# Substitutions in a nanobody designed against the YicR MPN domain

The target was the MPN domain of the UPF0758 protein YicR from Escherichia coli O9:H4.

Target sequence: PLLSPEMTREFLQSQLTGEEREIFMVIFLDSQHRVITHSRLFSGTLNHVEVHPREIIREAIKINASALILAHNHPSGCAEPSKADKLITERIIKSCQFMDLRVLDHIVIGRGEYVSFAERGWI

Starting nanobody, numbered sequentially rather than by an antibody scheme: QLQLVESGGGLVQAGGSMRLSCAASGFSDDVLMGWHRQAPGKQRELVAKILEDLTGYDDSVKGRFTISRDNTKNTVYLQMNSLKVEDTAVYYCAAIDLSSPDLPSYWGQGTQVTVSS

Predicted starting complex, target first:
Amino acid sequence: PLLSPEMTREFLQSQLTGEEREIFMVIFLDSQHRVITHSRLFSGTLNHVEVHPREIIREAIKINASALILAHNHPSGCAEPSKADKLITERIIKSCQFMDLRVLDHIVIGRGEYVSFAERGWI
Amino acid sequence: QLQLVESGGGLVQAGGSMRLSCAASGFSDDVLMGWHRQAPGKQRELVAKILEDLTGYDDSVKGRFTISRDNTKNTVYLQMNSLKVEDTAVYYCAAIDLSSPDLPSYWGQGTQVTVSS
């Protein structure tokens, strides 16, 4: 489908709002930024999910993605990213740059609120 | 500590073939490896990548180049066929350790590939 920032946010809110555990999700995009697929790659606890850049990279190579959007939720309802969220985002970006894969945004979903790394200028 | 040593470069006529080798001091499934190249006056670009059994290629070399690895020899290869003058560049073997928290990257010293018409 056609992807705008508002449509992306609304989709992610529909997928992640109300989840009882942290879910880390990736939207995989082609070179024209059209959605290839989306995947809930990692699932954790109420306040933690372990994210492995290797698994993101594996999937991206397998489906020939050119760009991706990262997302996860905070079951607490507060969308402000933790220090760990920022660190894992930097790691994913570094590994993706090695393979010419662009990370377009990381969106954190809370209850009735969100944070976009791109809107914050962190990406 | 991962160390990378390239070999196999040299001079080849257009239409010819060449195989580059990259000896690594150790492999694991968590090491993303690839070949980059830098032509004179151009920026370094990724040519091919490999993670486990998954491979990917830049569009300019797809169908002509093949990346592969031999875990028993700790070696990654780049088989280059149907070479063109535009493939002339210094080719670098590179790796990034995806298992380490600081994502250390490693680069070889490079090997020159020259394709003559």
């Amino acid at each position: 489908p056609l992807l705008s920032p508002e449509m992306t946010r609304e989709f992610l809110q529909s997928q992640l709002t109300g989840e009882e555990r942290e879910i880390f999700m990736v939207i995989f995009l082609d070179s024209q930024h059209r959605v290839i697929t989306h995947s809930r790659l990692f699932s954790g606890t109420l306040n933690h999910v372990e994210v492995h850049p290797r698994e993101i990279i594996r999937e991206a190579i397998k489906i020939n993605a050119s760009a991706l959007i990262l997302a996860h939720n905070h079951p607490s309802g507060c969308a402000e990213p933790s220090k760990a969220d920022k660190l894992i985002t930097e790691r994913i970006i570094k590994s993706c740059q090695f393979m010419d894969l662009r990370v377009l945004d990381h969106i954190v979903i809370g209850r009735g609120e969100y944070v976009s790394f791109a809107e914050r200028g962190w990406i | 500590q991962l160390q990378l040593v390239e070999s196999g470069g040299g001079l080849v006529q257009a239409g010819g073939s060449m195989r580059l080798s990259c000896a690594a001091s150790g492999f694991s499934d968590d090491v993303l490896m690839g070949w980059h190249r830098q032509a004179p006056g151009k920026q370094r670009e990724l040519v091919a990548k490999i993670l486990e059994d998954l491979t990917g290629y830049d569009d300019s070399v797809k169908g002509r180049f093949t990346i592969s690895r031999d875990n028993t020899k700790n070696t990654v290869y780049l088989q280059m066929n149907s070479l063109k003058v535009e493939d002339t560049a210094v080719y670098y073997c590179a790796a990034i350790d995806l298992s380490s928290p600081d994502l250390p990257s490693y680069w070889g010293q490079g090997t020159q590939v020259t394709v003559s018409s």

All structures and effects on binding were computed, not measured.

## Design 1: D29->E/A95->L

D29->E/A95->L ranked about level with the starting sequence, which remained the parent sequence. Binder position 29 made no stable target contact with either acidic side chain, and position 95 only grazed target F98 as alanine or leucine. Binder L98 lost its packing against target I57 without evident cost.

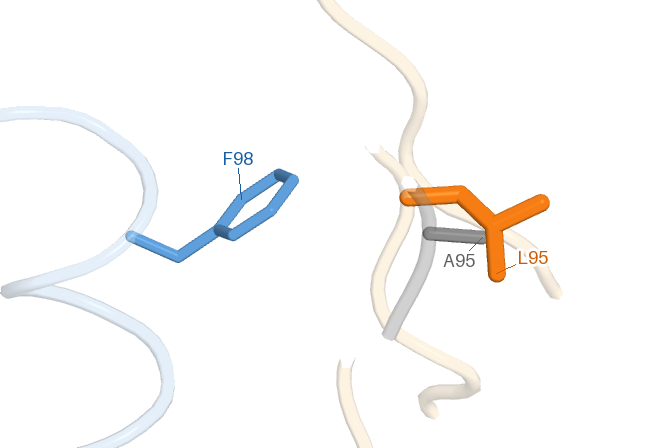
Binder A95->L near target F98, with the old side chain in gray, the new one in orange and the target in blue. Throughout, dashed lines are the polar contacts of just the one model drawn; only those that persist from model to model count as bonds in the text.

## Design 2: V31->I

V31->I was computed to be neutral and was not retained. Neither side chain at this CDR1 position engaged the target consistently, so the added methyl group presumably had little to act on.

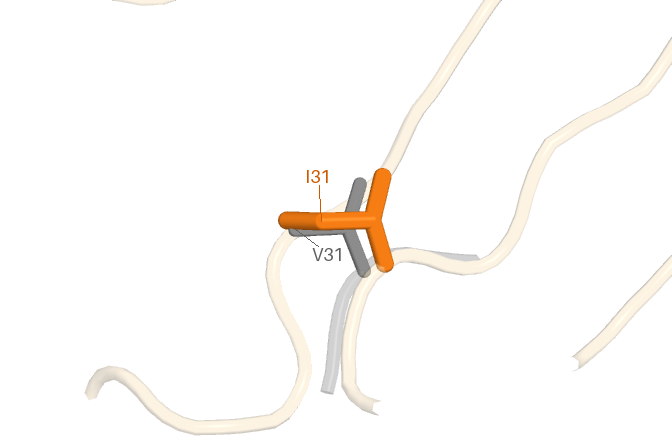
Binder V31->I, with no target residue near enough to be drawn.

## Design 3: D29->I/L51->H/L98->Q

D29->I/L51->H/L98->Q gave a large predicted loss and was discarded. In the parent sequence, binder L51 lay against target R58 and I61, binder L98 lay against target R54 and I57, and binder D29 had no stable contact. The variant could not be placed reliably on the target. Making two interface leucines polar was a plausible cause, although no substitution was tested alone.

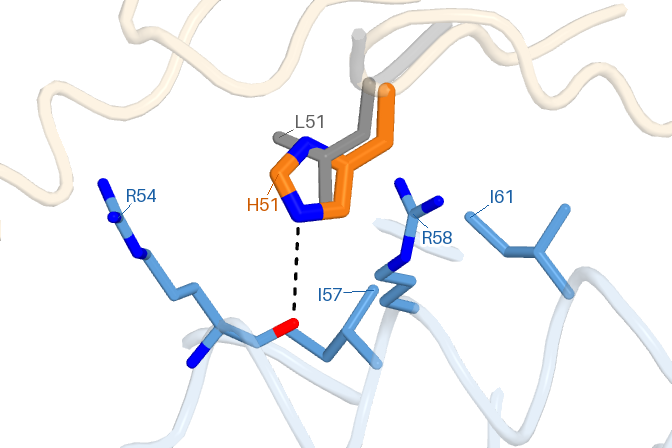
Binder L51->H with target R54, I57, R58 and I61.

## Design 4: D30->I/G56->P/D102->T

D30->I/G56->P/D102->T ranked far worse than the parent sequence, which was kept. Binder D30 had formed a salt bridge with target R54, binder G56 had brushed target I61, and binder D102 had made a backbone hydrogen bond to target K94. No reliable binding mode emerged afterward. Removing two carboxylates near basic residues, or constraining the backbone with proline, could have been responsible.

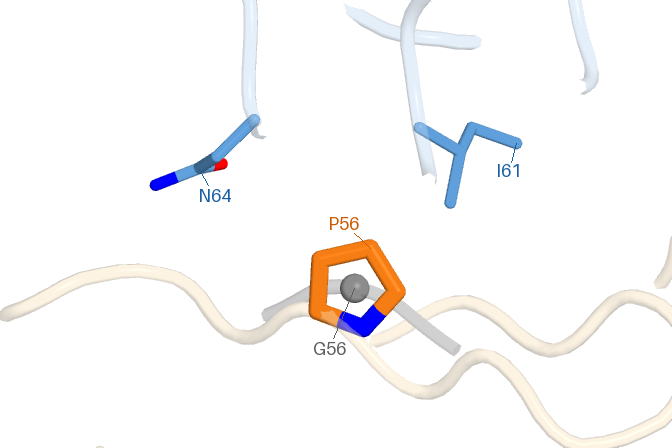
Binder G56->P with target I61 and N64.

## Design 5: D29->T/L54->D/A95->W

D29->T/L54->D/A95->W was expected to reduce affinity and was rejected. Binder L54 had packed against target R58, I61 and K62, whereas aspartate kept only I61 and K62. Binder position 29 stayed unengaged, and W95, despite its bulk, only grazed target F98. Elsewhere, binder W107 gained contact with target F98 and binder L98 lost target I57. Poorer nonpolar packing may have explained the result.

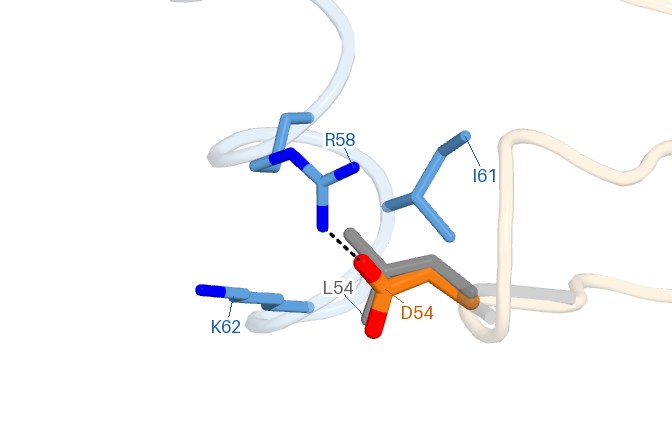
Binder L54->D with target R58, I61 and K62.

## Design 6: I96->L

I96->L produced a predicted gain, and this design became the parent sequence. Isoleucine at this CDR3 position had rested on target F98, and leucine reached target S95 as well. Because the two residues are nonpolar isomers, the benefit probably arose from shape, with the shifted branch point fitting this stretch of helix better in this background.

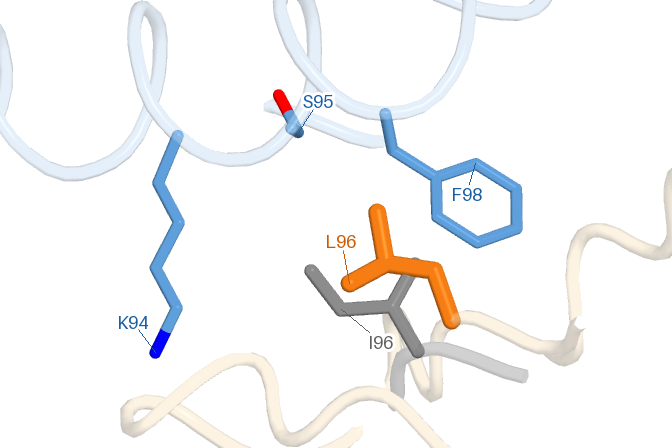
Binder I96->L with target K94, S95 and F98.

## Design 7: L54->D

On its own, L54->D was computed to be unfavorable and was not carried forward. The leucine's packing against target R58, I61 and K62 gave way to marginal contact with I61 and K62. Binder D30 gained a salt bridge to target R58, but binder D58 came near the like-charged target D100, and contacts with target R91, K94 and D100 were lost. Although basic target residues flanked it, the new aspartate paired with neither, suggesting that this site offered mainly the nonpolar surface of I61 and their aliphatic stems.

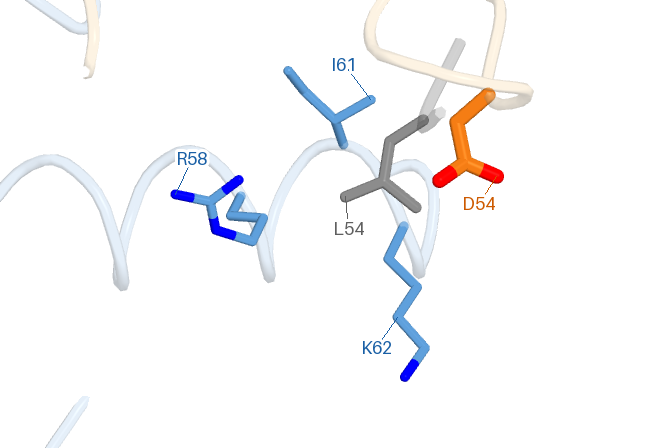
The single binder substitution L54->D beside target R58, I61 and K62.

## Design 8: L54->V/L103->V

L54->V/L103->V was expected to enhance affinity, and both substitutions joined L96 in the parent sequence. In CDR2, V54 kept target R58 and I61 but not K62. In CDR3, V103 still packed against target R91 and K94 and added S95, while giving up a backbone hydrogen bond to K94.

Binder L51 also reached target I57, binder D53 formed a salt bridge with target R58, and binder L98 made a backbone hydrogen bond to target R91. Framework contacts from H36 and L46 to target F98 and D100, respectively, were lost. The shorter, still nonpolar side chains may have let the loops settle closer to the helices, but their contributions were not separated.

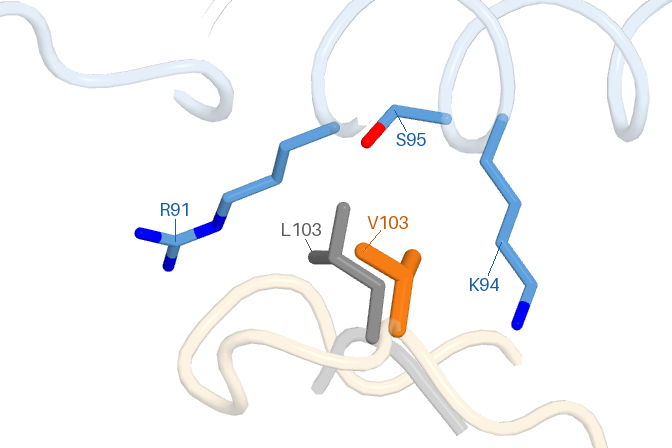
Binder L103->V with target R91, K94 and S95.

## Design 9: L51->D/T55->V/A95->V

A large predicted loss followed L51->D/T55->V/A95->V, which was discarded. Binder position 51 exchanged packing against target I57 and R58 for a salt bridge to R54 and a backbone hydrogen bond to R58. Binder positions 55 and 95 remained at the fringes of target I61 and F98. Binder L32, L98 and S99 lost contacts with target F98, I57 and R91, respectively. The new ion pair apparently could not offset these losses.

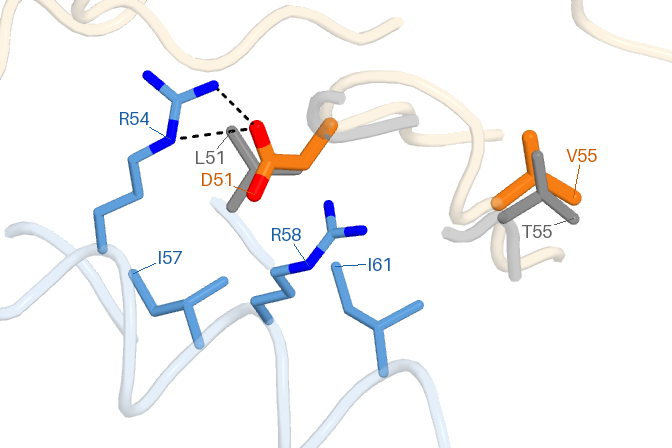
Binder L51->D/T55->V with target R54, I57, R58 and I61.

## Design 10: D29->Y/L32->W/T55->I

D29->Y/L32->W/T55->I was computed to be strongly unfavorable, leaving the parent sequence unchanged. Binder Y29 lacked the backbone hydrogen bond that D29 had by then formed with target R54. Binder L32 had lain against target F98, whereas tryptophan met target R54 and M99 instead. Binder position 55 still only brushed target I61, binder L51 gained target R54, and binder V103 lost target K94. The indole may have been too large for the space beside F98, though its effect was not isolated.

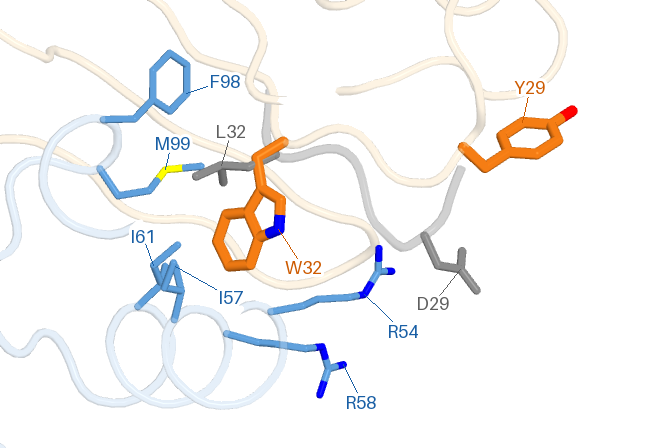
Binder D29->Y/L32->W with target residues including R54, F98 and M99.

## Design 11: L96->I/S105->E

L96->I/S105->E left the predicted affinity essentially unchanged and was not adopted. The restored binder isoleucine contacted both target S95 and F98, as leucine did, so the difference seen in design 6 was absent here. Binder position 105 went from no stable contact to a glancing one with target F98.

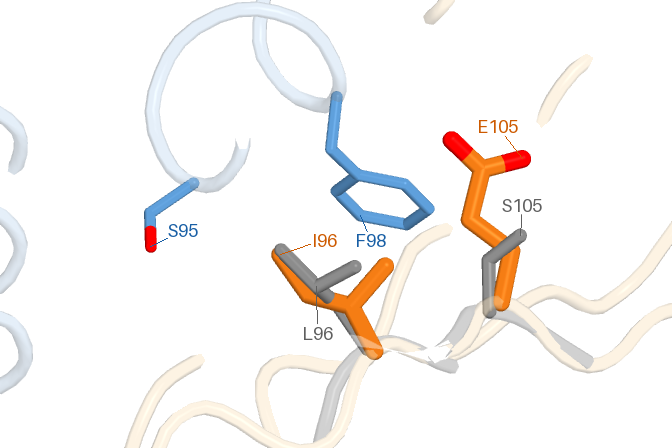
Binder L96->I/S105->E with target S95 and F98.

## Design 12: D30->N/S99->Y

D30->N/S99->Y ranked worse and was set aside. Binder D30 had both packed and formed a salt bridge with target R54, which neutral asparagine scarcely reached, and binder D29 lost its backbone hydrogen bond to the same arginine. Binder Y99 preserved the serine's backbone bond to target R91 and added packing and a hydrogen bond with R54. These additions seemingly did not replace the charge pairing.

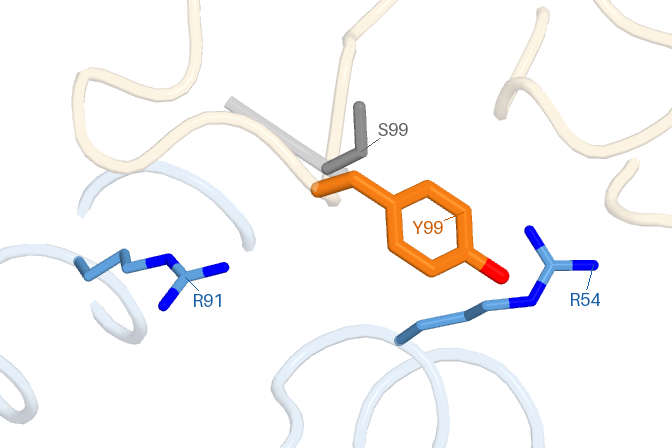
Binder S99->Y with target R54 and R91.

## Design 13: M33->V/L96->I/S105->E

M33->V/L96->I/S105->E was computed to be favorable and became the parent sequence. Binder I96 maintained contact with target S95 and F98. Binder M33 and S105 had lacked stable contacts, whereas V33 lightly touched F98 and E105 packed against it. Only M33->V distinguished this design from design 11, which tied the gain to valine in this background. Given its slight direct contact, it may have acted by adjusting how neighboring binder residues met the aromatic ring.

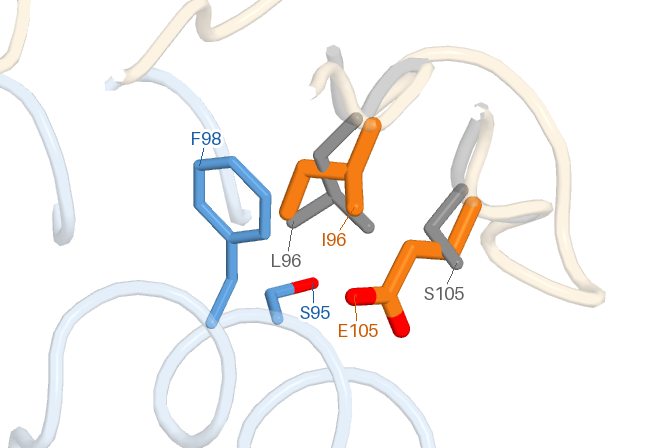
Binder L96->I/S105->E in design 13, beside target S95 and F98.

## Design 14: G56->F

G56->F brought a predicted loss and was dropped. The binder glycine had grazed target I61, while phenylalanine lay against N64 in a target loop. Binder L32 shifted from target F98 to M99, and binder D102 lost its backbone hydrogen bond to target K94, although binder D30 and H36 added contacts with target R54 and F98. The added bulk may have displaced the binder from a better fit.

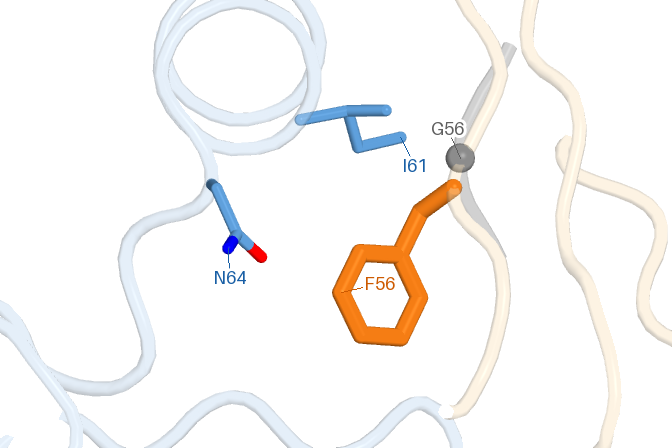
Binder G56->F with target I61 and N64.

## Design 15: D30->I/D53->S

D30->I/D53->S was expected to reduce affinity, so the parent sequence stood. Binder D30 and D53 had formed salt bridges with target R54 and R58, respectively. Isoleucine offered R54 only packing, and serine made no lasting contact. Binder D29 also lost its backbone bond to R54, while binder L32 gained target M99. Reduced charge complementarity was the likely cause, with the share of each substitution unresolved.

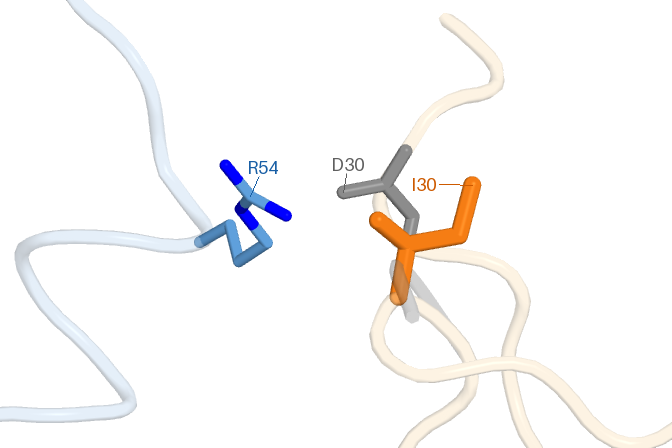
Binder D30->I with target R54.

## Design 16: E52->Q

E52->Q ranked on a par with the parent sequence and was not taken up. Salt bridges from binder E52 to target R54 and R58 became a hydrogen bond to R58, and binder D29 lost its backbone bond to R54. The contacts alone did not explain this tolerance, though binder D30 and D53 may have supplied enough negative charge.

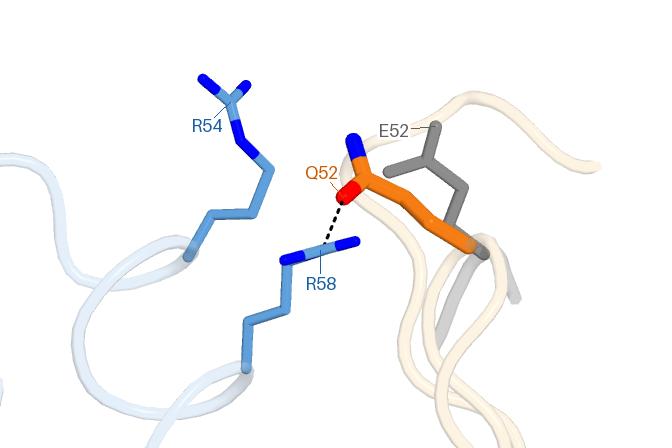
Binder E52->Q with target R54 and R58.

## Final design: M33->V/L54->V/L103->V/S105->E

Design 13 was the best overall, ranking far better than the starting nanobody, and its interface was modelled with confidence. Binder position 96 had returned to its original isoleucine.

Final sequence: QLQLVESGGGLVQAGGSMRLSCAASGFSDDVLVGWHRQAPGKQRELVAKILEDVTGYDDSVKGRFTISRDNTKNTVYLQMNSLKVEDTAVYYCAAIDLSSPDVPEYWGQGTQVTVSS

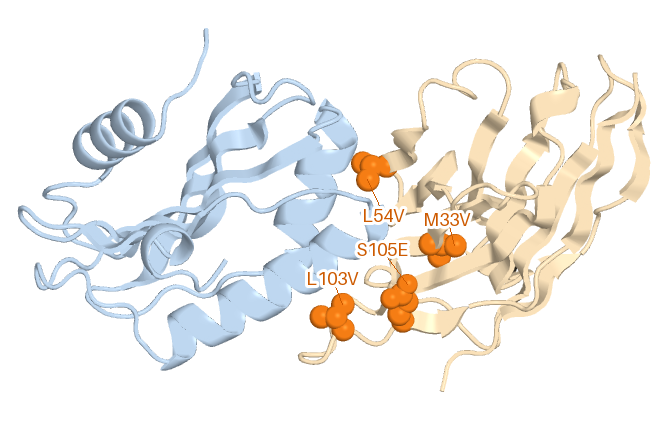
The final complex, with the target in pale blue, the binder in pale orange and side chains that differ from the start as orange spheres.

## What the predictions favored

The predictions favored moderately sized aliphatic side chains over two helical patches of the target. Binder L51, V54 and L98 covered the patch around target I57 and I61. Binder L32, A94, I96 and the E105 side chain surrounded target F98, with V33 apparently assisting, while binder V103 met target K94 and S95, and binder L46 and K49 met target M99. Acidic partners for target R54 and R58 were also favored, notably binder D30 and possibly D53, whereas the charge of binder E52 was dispensable. CDR3 backbone hydrogen bonds to target R91 and K94 completed the interface.

The predictions disfavored aspartate at binder position 54 and phenylalanine at 56. Less directly, combined substitutions argued against polar replacements for binder L51 or L98, tryptophan at 32 and removal of the charge at 30. Overall, they favored keeping carboxylates beside the target arginines without trading away nonpolar packing to add more.